A lysine near the C-terminus of the DUF1064 domain-containing protein from Candidatus Scalindua sp. sat where the starting nanobody's CDR1, CDR2 and framework met. Next to it lay a patch of aromatic and aliphatic side chains, edged by glutamines and glutamates.

Target sequence: MSGARWTSKQLEAFEGKRPKVKAQWATIGGKKHYFRSQWEVDFAYYLEMLKQYKQIQEWEYEPKTFWFEQIKRGVRSYLPDFRVTEKDQSIIYYEVKGYMDARSKTKLKRMKKYYPDVKLQLVQASQIKEIRNKFSFLFK

Starting nanobody: QVQLVESGGGLVQAGGSLRLSCAASGSIPRIFLAGWYRQAPGKQRELVAAIGAEVLTKYADSVKGRFTLSRDNAKNTVYLQMNSLKPEDTAVYYCNVASNGDYWGQGTQVTVSS

Predicted structure:
Amino acid sequence: MSGARWTSKQLEAFEGKRPKVKAQWATIGGKKHYFRSQWEVDFAYYLEMLKQYKQIQEWEYEPKTFWFEQIKRGVRSYLPDFRVTEKDQSIIYYEVKGYMDARSKTKLKRMKKYYPDVKLQLVQASQIKEIRNKFSFLFK
Amino acid sequence: QVQLVESGGGLVQAGGSLRLSCAASGSIPRIFLAGWYRQAPGKQRELVAAIGAEVLTKYADSVKGRFTLSRDNAKNTVYLQMNSLKPEDTAVYYCNVASNGDYWGQGTQVTVSS
Repeated sequence: MSGARWTSKQLEAFEGKRPKVKAQWATIGGKKHYFRSQWEVDFAYYLEMLKQYKQIQEWEYEPKTFWFEQIKRGVRSYLPDFRVTEKDQSIIYYEVKGYMDARSKTKLKRMKKYYPDVKLQLVQASQIKEIRNKFSFLFK
Repeated sequence: QVQLVESGGGLVQAGGSLRLSCAASGSIPRIFLAGWYRQAPGKQRELVAAIGAEVLTKYADSVKGRFTLSRDNAKNTVYLQMNSLKPEDTAVYYCNVASNGDYWGQGTQVTVSS
């Protein structure tokens, strides 16, 4: 499953000169997850804060694989990083990205084509860095 | 395509108040970080206030206790209540929103006369 392959995409981009992904276990909101990057850990802390302040109802890490049944080869599925349940019960998925490679672009294109009613939002590493810089106490 | 529209700027006498609004045109999902920056002539743009959640705020030291930042998630609107305005607050104020992208408004002029 694509969601279990935390380093595959990053290893393909790695030529010994790019930042290493810090995949790690972390317990956030009382639940233990194997996050695939520090950015995902940071975003999970932010989501847990939103939950504690009742800005969202719940969040889940790697919640559901979307299959592209019409696709015979190449990118046939997609596992978003997070699912958030809003206070009004609506669902939005998040993908945390520091950079966008061809496979990631294809996954997003296919989500838009085959699951147009699914709300999916990118969260850029720069946005997470700004949150961390402004509200560093969340991450200690 | 999302655009931010600021409103509420203008001319006010020292000690007065203004309320700036920043509304997103179009459908914008979860706002993770929003805020206001300002730039006076000949100066660098500086952060005025940022908000991540209702209780997660950061203010420039020069505006603490005078300015209050808030957001209305249902309307995708960010507000800056500016009280006890001083001539030093004169600047163009820019709204900034981090959501599915990084968005900036075109700016609204605030002029505080002595």

The structures here were modeled, so every effect on binding is a prediction, not a measurement. Numbering runs sequentially along each chain, without an antibody scheme. Each mutant was compared with the parent sequence, meaning the best design up to that point.

## L56I

In the binder's CDR2, L56 lay against the target's M49, F135, F137 and L138. With L56I, the binder's hold was predicted to stay about the same, and the parent sequence stood. Isoleucine touched Y53 and F135 instead, suggesting that this greasy patch accepted either shape.

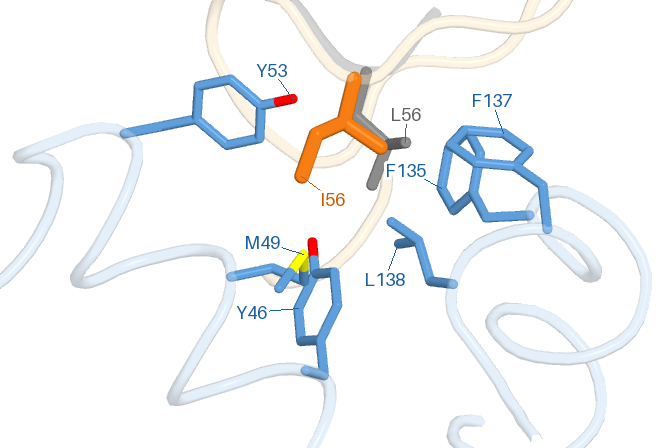
L56I near target M49, Y53 and F135, with the old side chain gray, the new one orange and target residues blue. Each close-up shows one of several predicted models, with close polar atoms joined by dashes; the text counts only contacts that most of the models share.

## P29L

P29, in CDR1, rested on the target's Q121. With leucine there, engagement was expected to improve, and P29L joined the parent sequence. Leucine kept Q121 and also reached K119. The extra packing may have helped, as may the removal of proline's backbone constraint.

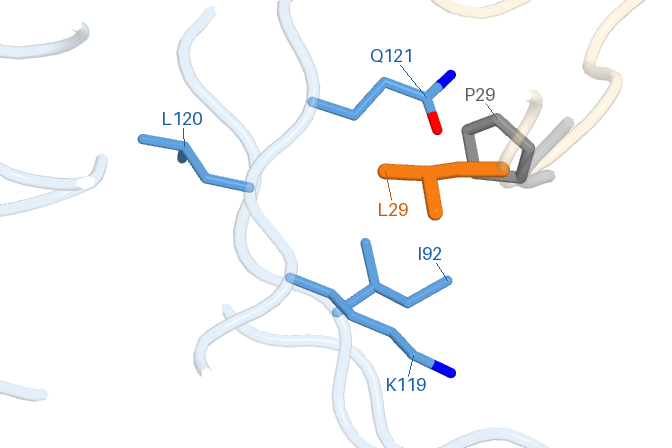
P29L beside target K119 and Q121.

## R30Y+S99K+N100T

CDR1's R30 formed a salt bridge with target E86, packed on Y94 and made a backbone hydrogen bond to Q121. In CDR3, S99's backbone bonded to target Q127, and N100 touched Q121. For predicted binding, the combination was highly detrimental, and it was dropped. No reliable pose emerged. Losing the salt bridge could have contributed, but no swap was isolated.

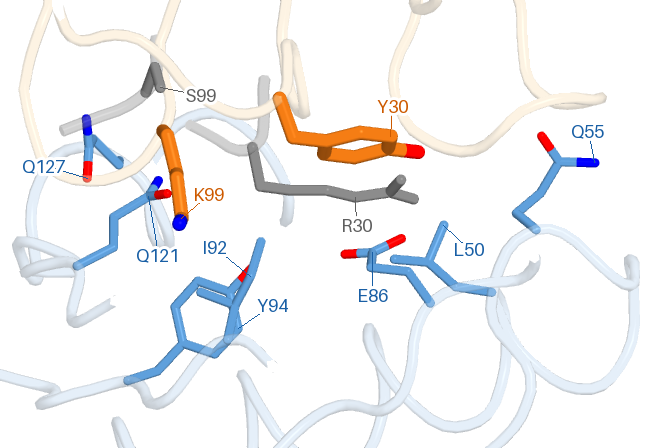
R30Y and S99K, laid onto the earlier pose, near target E86, Y94, Q121 and Q127.

## L29S+L56I+K58N

Binder L29 touched target K119 and Q121, L56 lay on F135, F137 and L138, and CDR2's K58 leaned on K134, the lysine at the heart of the site. This mutant was predicted to bind more avidly and became the parent sequence.

S29 kept only Q121, while I56 spread across M49, L50, Y53, Q55 and F135. N58 hydrogen-bonded to K134's backbone and packed on F135 and F137, and framework Y37 gained a bond to target E130. Replacing a lysine beside a lysine with a neutral partner made chemical sense, though the gain belonged to the trio.

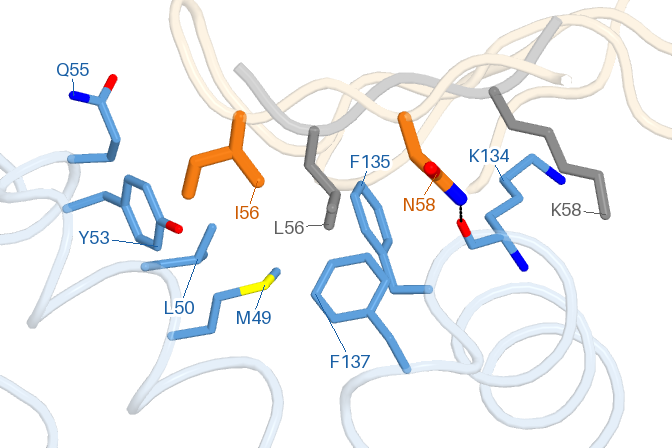
L56I and K58N among target M49, Y53, K134 and F135.

## A50I+N58D+D102E

CDR2's A50 nestled against target K134 and F135, and N58 bonded to K134's backbone. CDR3's D102 hydrogen-bonded to target S126 and touched Q127, close to the like-charged E130. With these swaps, the modeled hold loosened drastically, and none was kept. The binder could not be placed with confidence. Crowding at 50 or lost hydrogen-bond donation at 58 were possible causes.

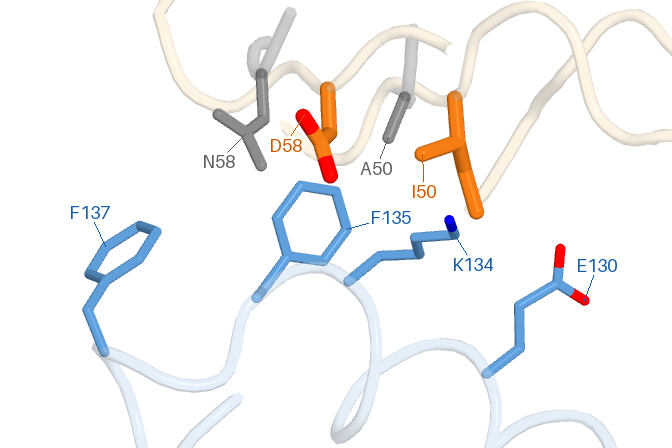
A50I and N58D near target K134, F135 and F137.

## I56R+T57P+D102R

Binder I56 covered the patch around target M49 and F135, T57 grazed F135, and D102 sat by S126, Q127 and E130. Engagement was expected to suffer severely, so the parent sequence stayed. The pose was uncertain. A charge on the greasy patch, or proline distorting CDR2, may have outweighed any attraction between R102 and E130.

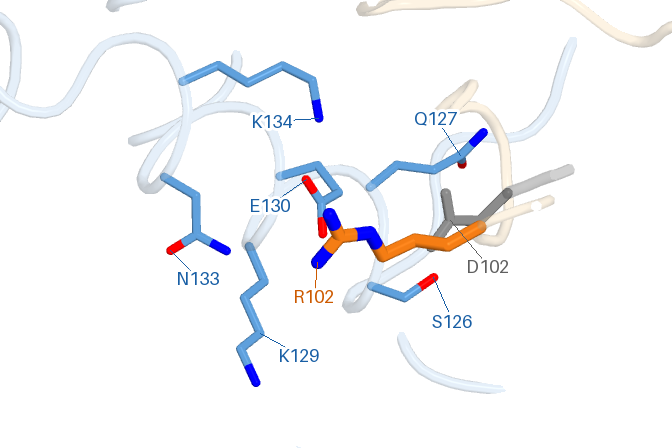
D102R, laid onto the earlier pose, near target S126, Q127 and E130.

## E54P

CDR2's E54 only brushed the target's Q55 and K87. For computed binding, E54P was detrimental, and it was set aside. Proline packed on Q55, but binder L33 lost target Y46 and N58 lost F137. A stiffer loop may have shifted how the binder sat.

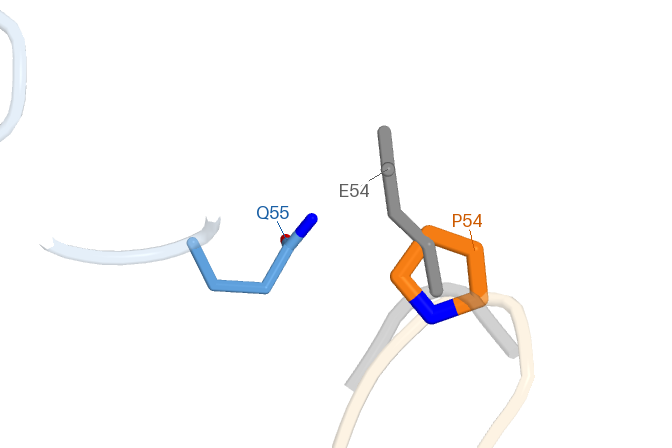
E54P beside target Q55, with the old binder laid onto the new pose.

## D102N

Binder D102 bonded to target S126 and touched Q127, with its negative charge near E130. The D102N mutant was predicted to bind more avidly and became the parent sequence. Asparagine packed on S126 and Q127 without the hydrogen bond, and binder F32 gained target I131. Removing repulsion at almost unchanged size was the likely benefit.

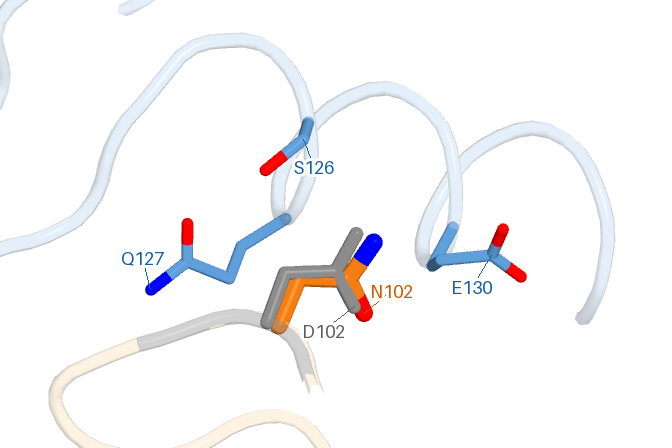
D102N with target S126, Q127 and E130.

## G52D+V55I+N100D

In CDR2, G52 skimmed target Y46, L50 and F135, and V55 rested on Q55. Binder N100 lightly touched Q121, L122 and Q127. Together, the swaps were predicted to loosen the hold sharply and were discarded. No dependable pose was found. An aspartate facing hydrophobic residues at 52 was one plausible culprit.

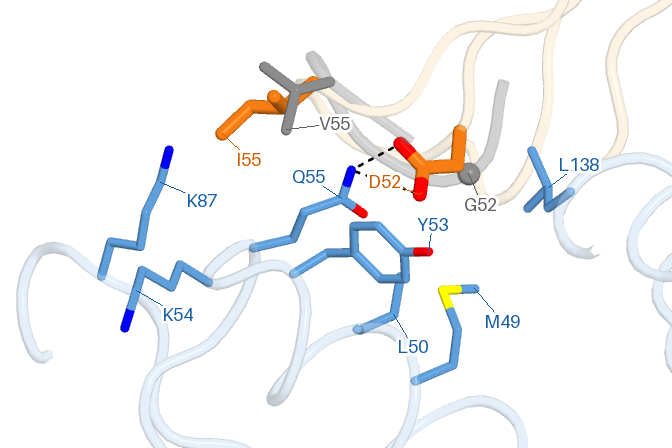
G52D and V55I near target L50, Y53 and Q55.

## R30T+A53Q+N100Y

Binder R30 paired with target E86, packed on I92 and bonded through its backbone to Q121. CDR2's A53 touched Q55, while N100 made only glancing contact. Modeled engagement was impaired, and the parent sequence remained.

T30 and Y100 both hydrogen-bonded to E86, and Q53 to Q55. Y100 also packed into a pocket including the target's F43, L47, L50 and Y94. These gains apparently failed to repay the loss of the salt bridge and the contacts with Q121.

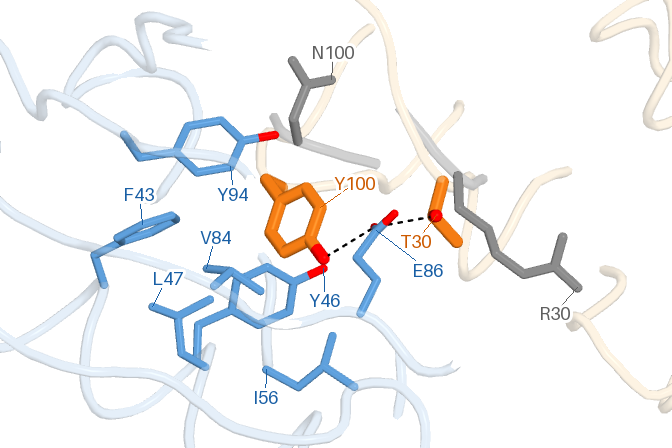
N100Y and R30T near target F43, E86 and Y94, with the old binder laid onto the new pose.

## L33Y

CDR1's L33 sat among target Y46, E130, I131, K134 and F135. For predicted binding, L33Y was very damaging, and leucine stayed. The model settled on no convincing pose, probably because tyrosine was too large for this enclosed spot.

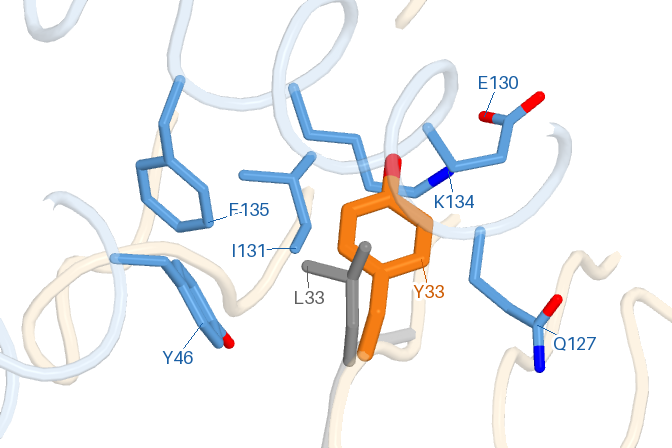
L33Y, laid onto the earlier pose, amid target Y46, I131, K134 and F135.

## N96R

CDR3's N96 touched target E130 and hydrogen-bonded to K134. The N96R mutant was expected to bind less avidly and was not kept. Arginine formed a salt bridge with E130 but gave up K134, and binder F32 slipped off Q127 and I131. A small neutral side chain seemed better suited to these oppositely charged neighbors.

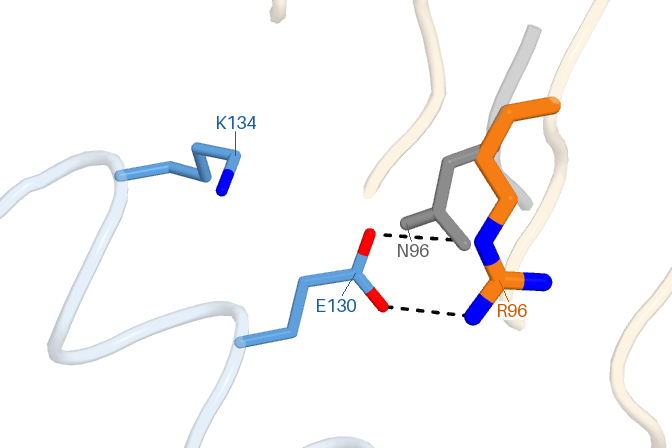
N96R beside target E130 and K134.

## G52R

Binder G52 lay just within reach of target Y46, L50 and F135. With arginine there, the computed hold weakened greatly, so glycine remained. No trustworthy pose resulted. As with the mutant carrying G52D, there may have been no room for a charged side chain.

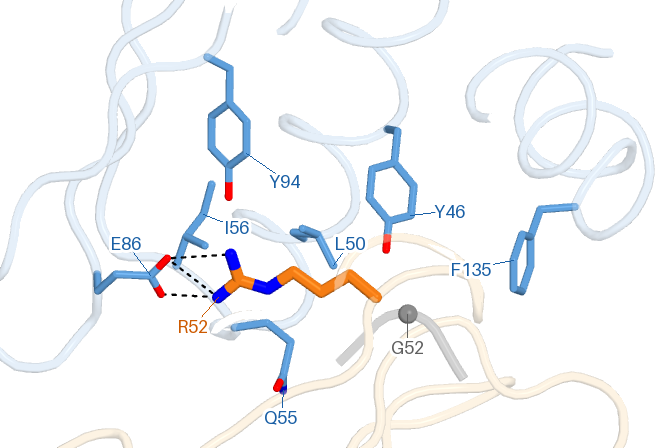
G52R near target Y46, L50 and F135.

## I31L+L33V+T57I

CDR1's I31 had no lasting target contact, L33 filled the space between Y46 and the helix bearing K134, and T57 brushed F135. Engagement was predicted to fall steeply, and the mutant was dropped. V33 lost E130, neither L31 nor I57 held a contact, and binder S29 and R30 let go of Q121. CDR1 may have been reshaped, though the responsible swap was unclear.

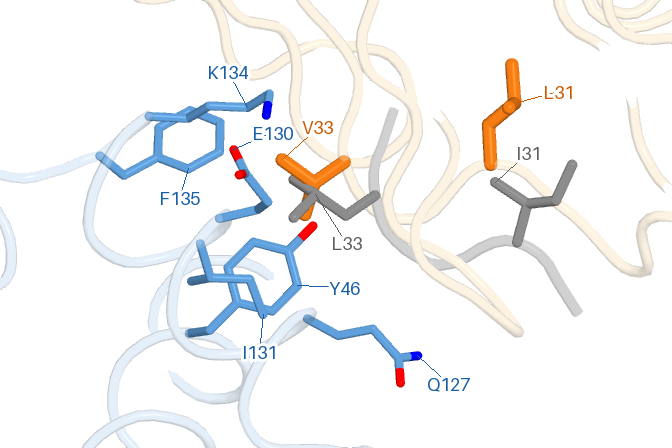
L33V and I31L with target Y46, I131, K134 and F135.

## G35T

CDR1's G35 made faint contact with target K134. For modeled binding, G35T was detrimental, and it was left behind. Threonine packed on K134 and hydrogen-bonded to it, but binder F32 lost Q127 and I131. The added bulk may have nudged the binder out of place.

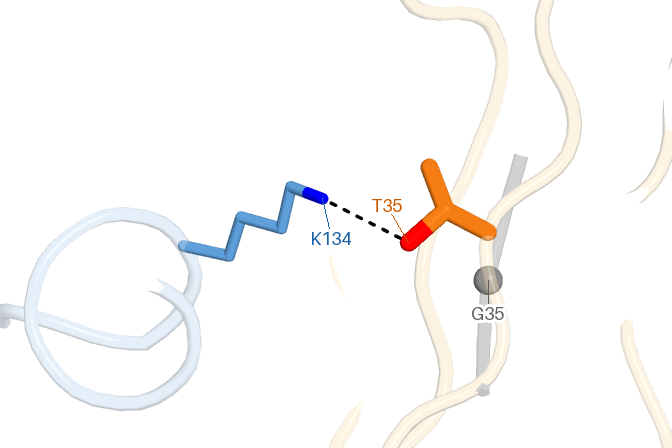
G35T beside target K134.

## S99N

The backbone of binder S99 hydrogen-bonded to target Q121 and Q127. The S99N mutant was predicted to bind far less avidly, so serine stayed. Both bonds survived, but binder S29 and R30 lost Q121, and F32 lost V123. The larger side chain may have disturbed CDR1, though the contacts did not fully explain so large a drop.

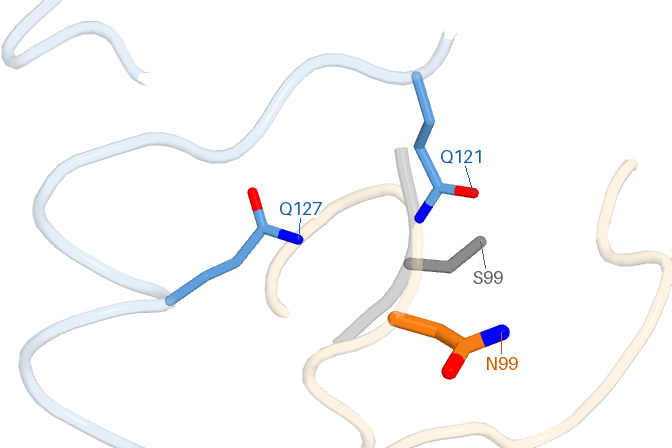
S99N with target Q121 and Q127.

## I56L

Binder I56 touched target M49, L50, Y53, Q55 and F135. With leucine restored, the hold was expected to be about unchanged, and the parent sequence kept isoleucine. Leucine retained L50, Y53 and F135, again suggesting that either hydrophobic shape would serve.

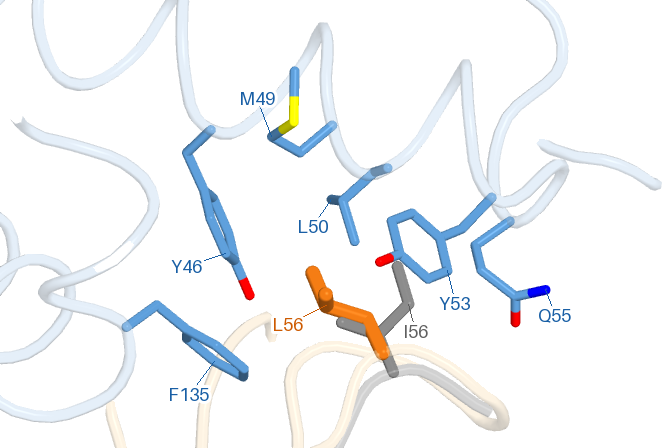
I56L against target L50, Y53 and F135.

## What this target wants

The best design carried P29S+L56I+K58N+D102N relative to the start. It was predicted to bind far better, with a confidently modeled interface.

Final nanobody: QVQLVESGGGLVQAGGSLRLSCAASGSISRIFLAGWYRQAPGKQRELVAAIGAEVITNYADSVKGRFTLSRDNAKNTVYLQMNSLKPEDTAVYYCNVASNGNYWGQGTQVTVSS

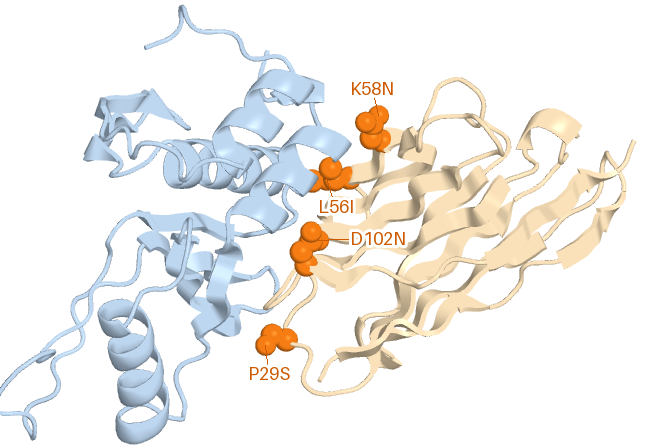
The final complex, with the target pale blue, the binder pale orange and side chains that differ from the start as orange spheres.

The predictions favored a hydrophobic center: binder F32 against target F43, V123 and I131, leucine at 33 between Y46 and F135, and isoleucine or leucine at 56 near L50 and Y53. Around the target's E130 and K134, they favored neutral polar partners, namely binder Y37, N58, N96 and N102. On the other flank, the best design kept R30 paired with target E86, and a small serine at 99 whose backbone bonded to Q121 and Q127.

They argued against a negative charge at binder position 102, arginine at 96, proline at 54, and added bulk at 33, 35, 52 or 99. A new hydrogen bond or salt bridge was no guarantee of better predicted binding, especially when CDR1 lost its existing contacts.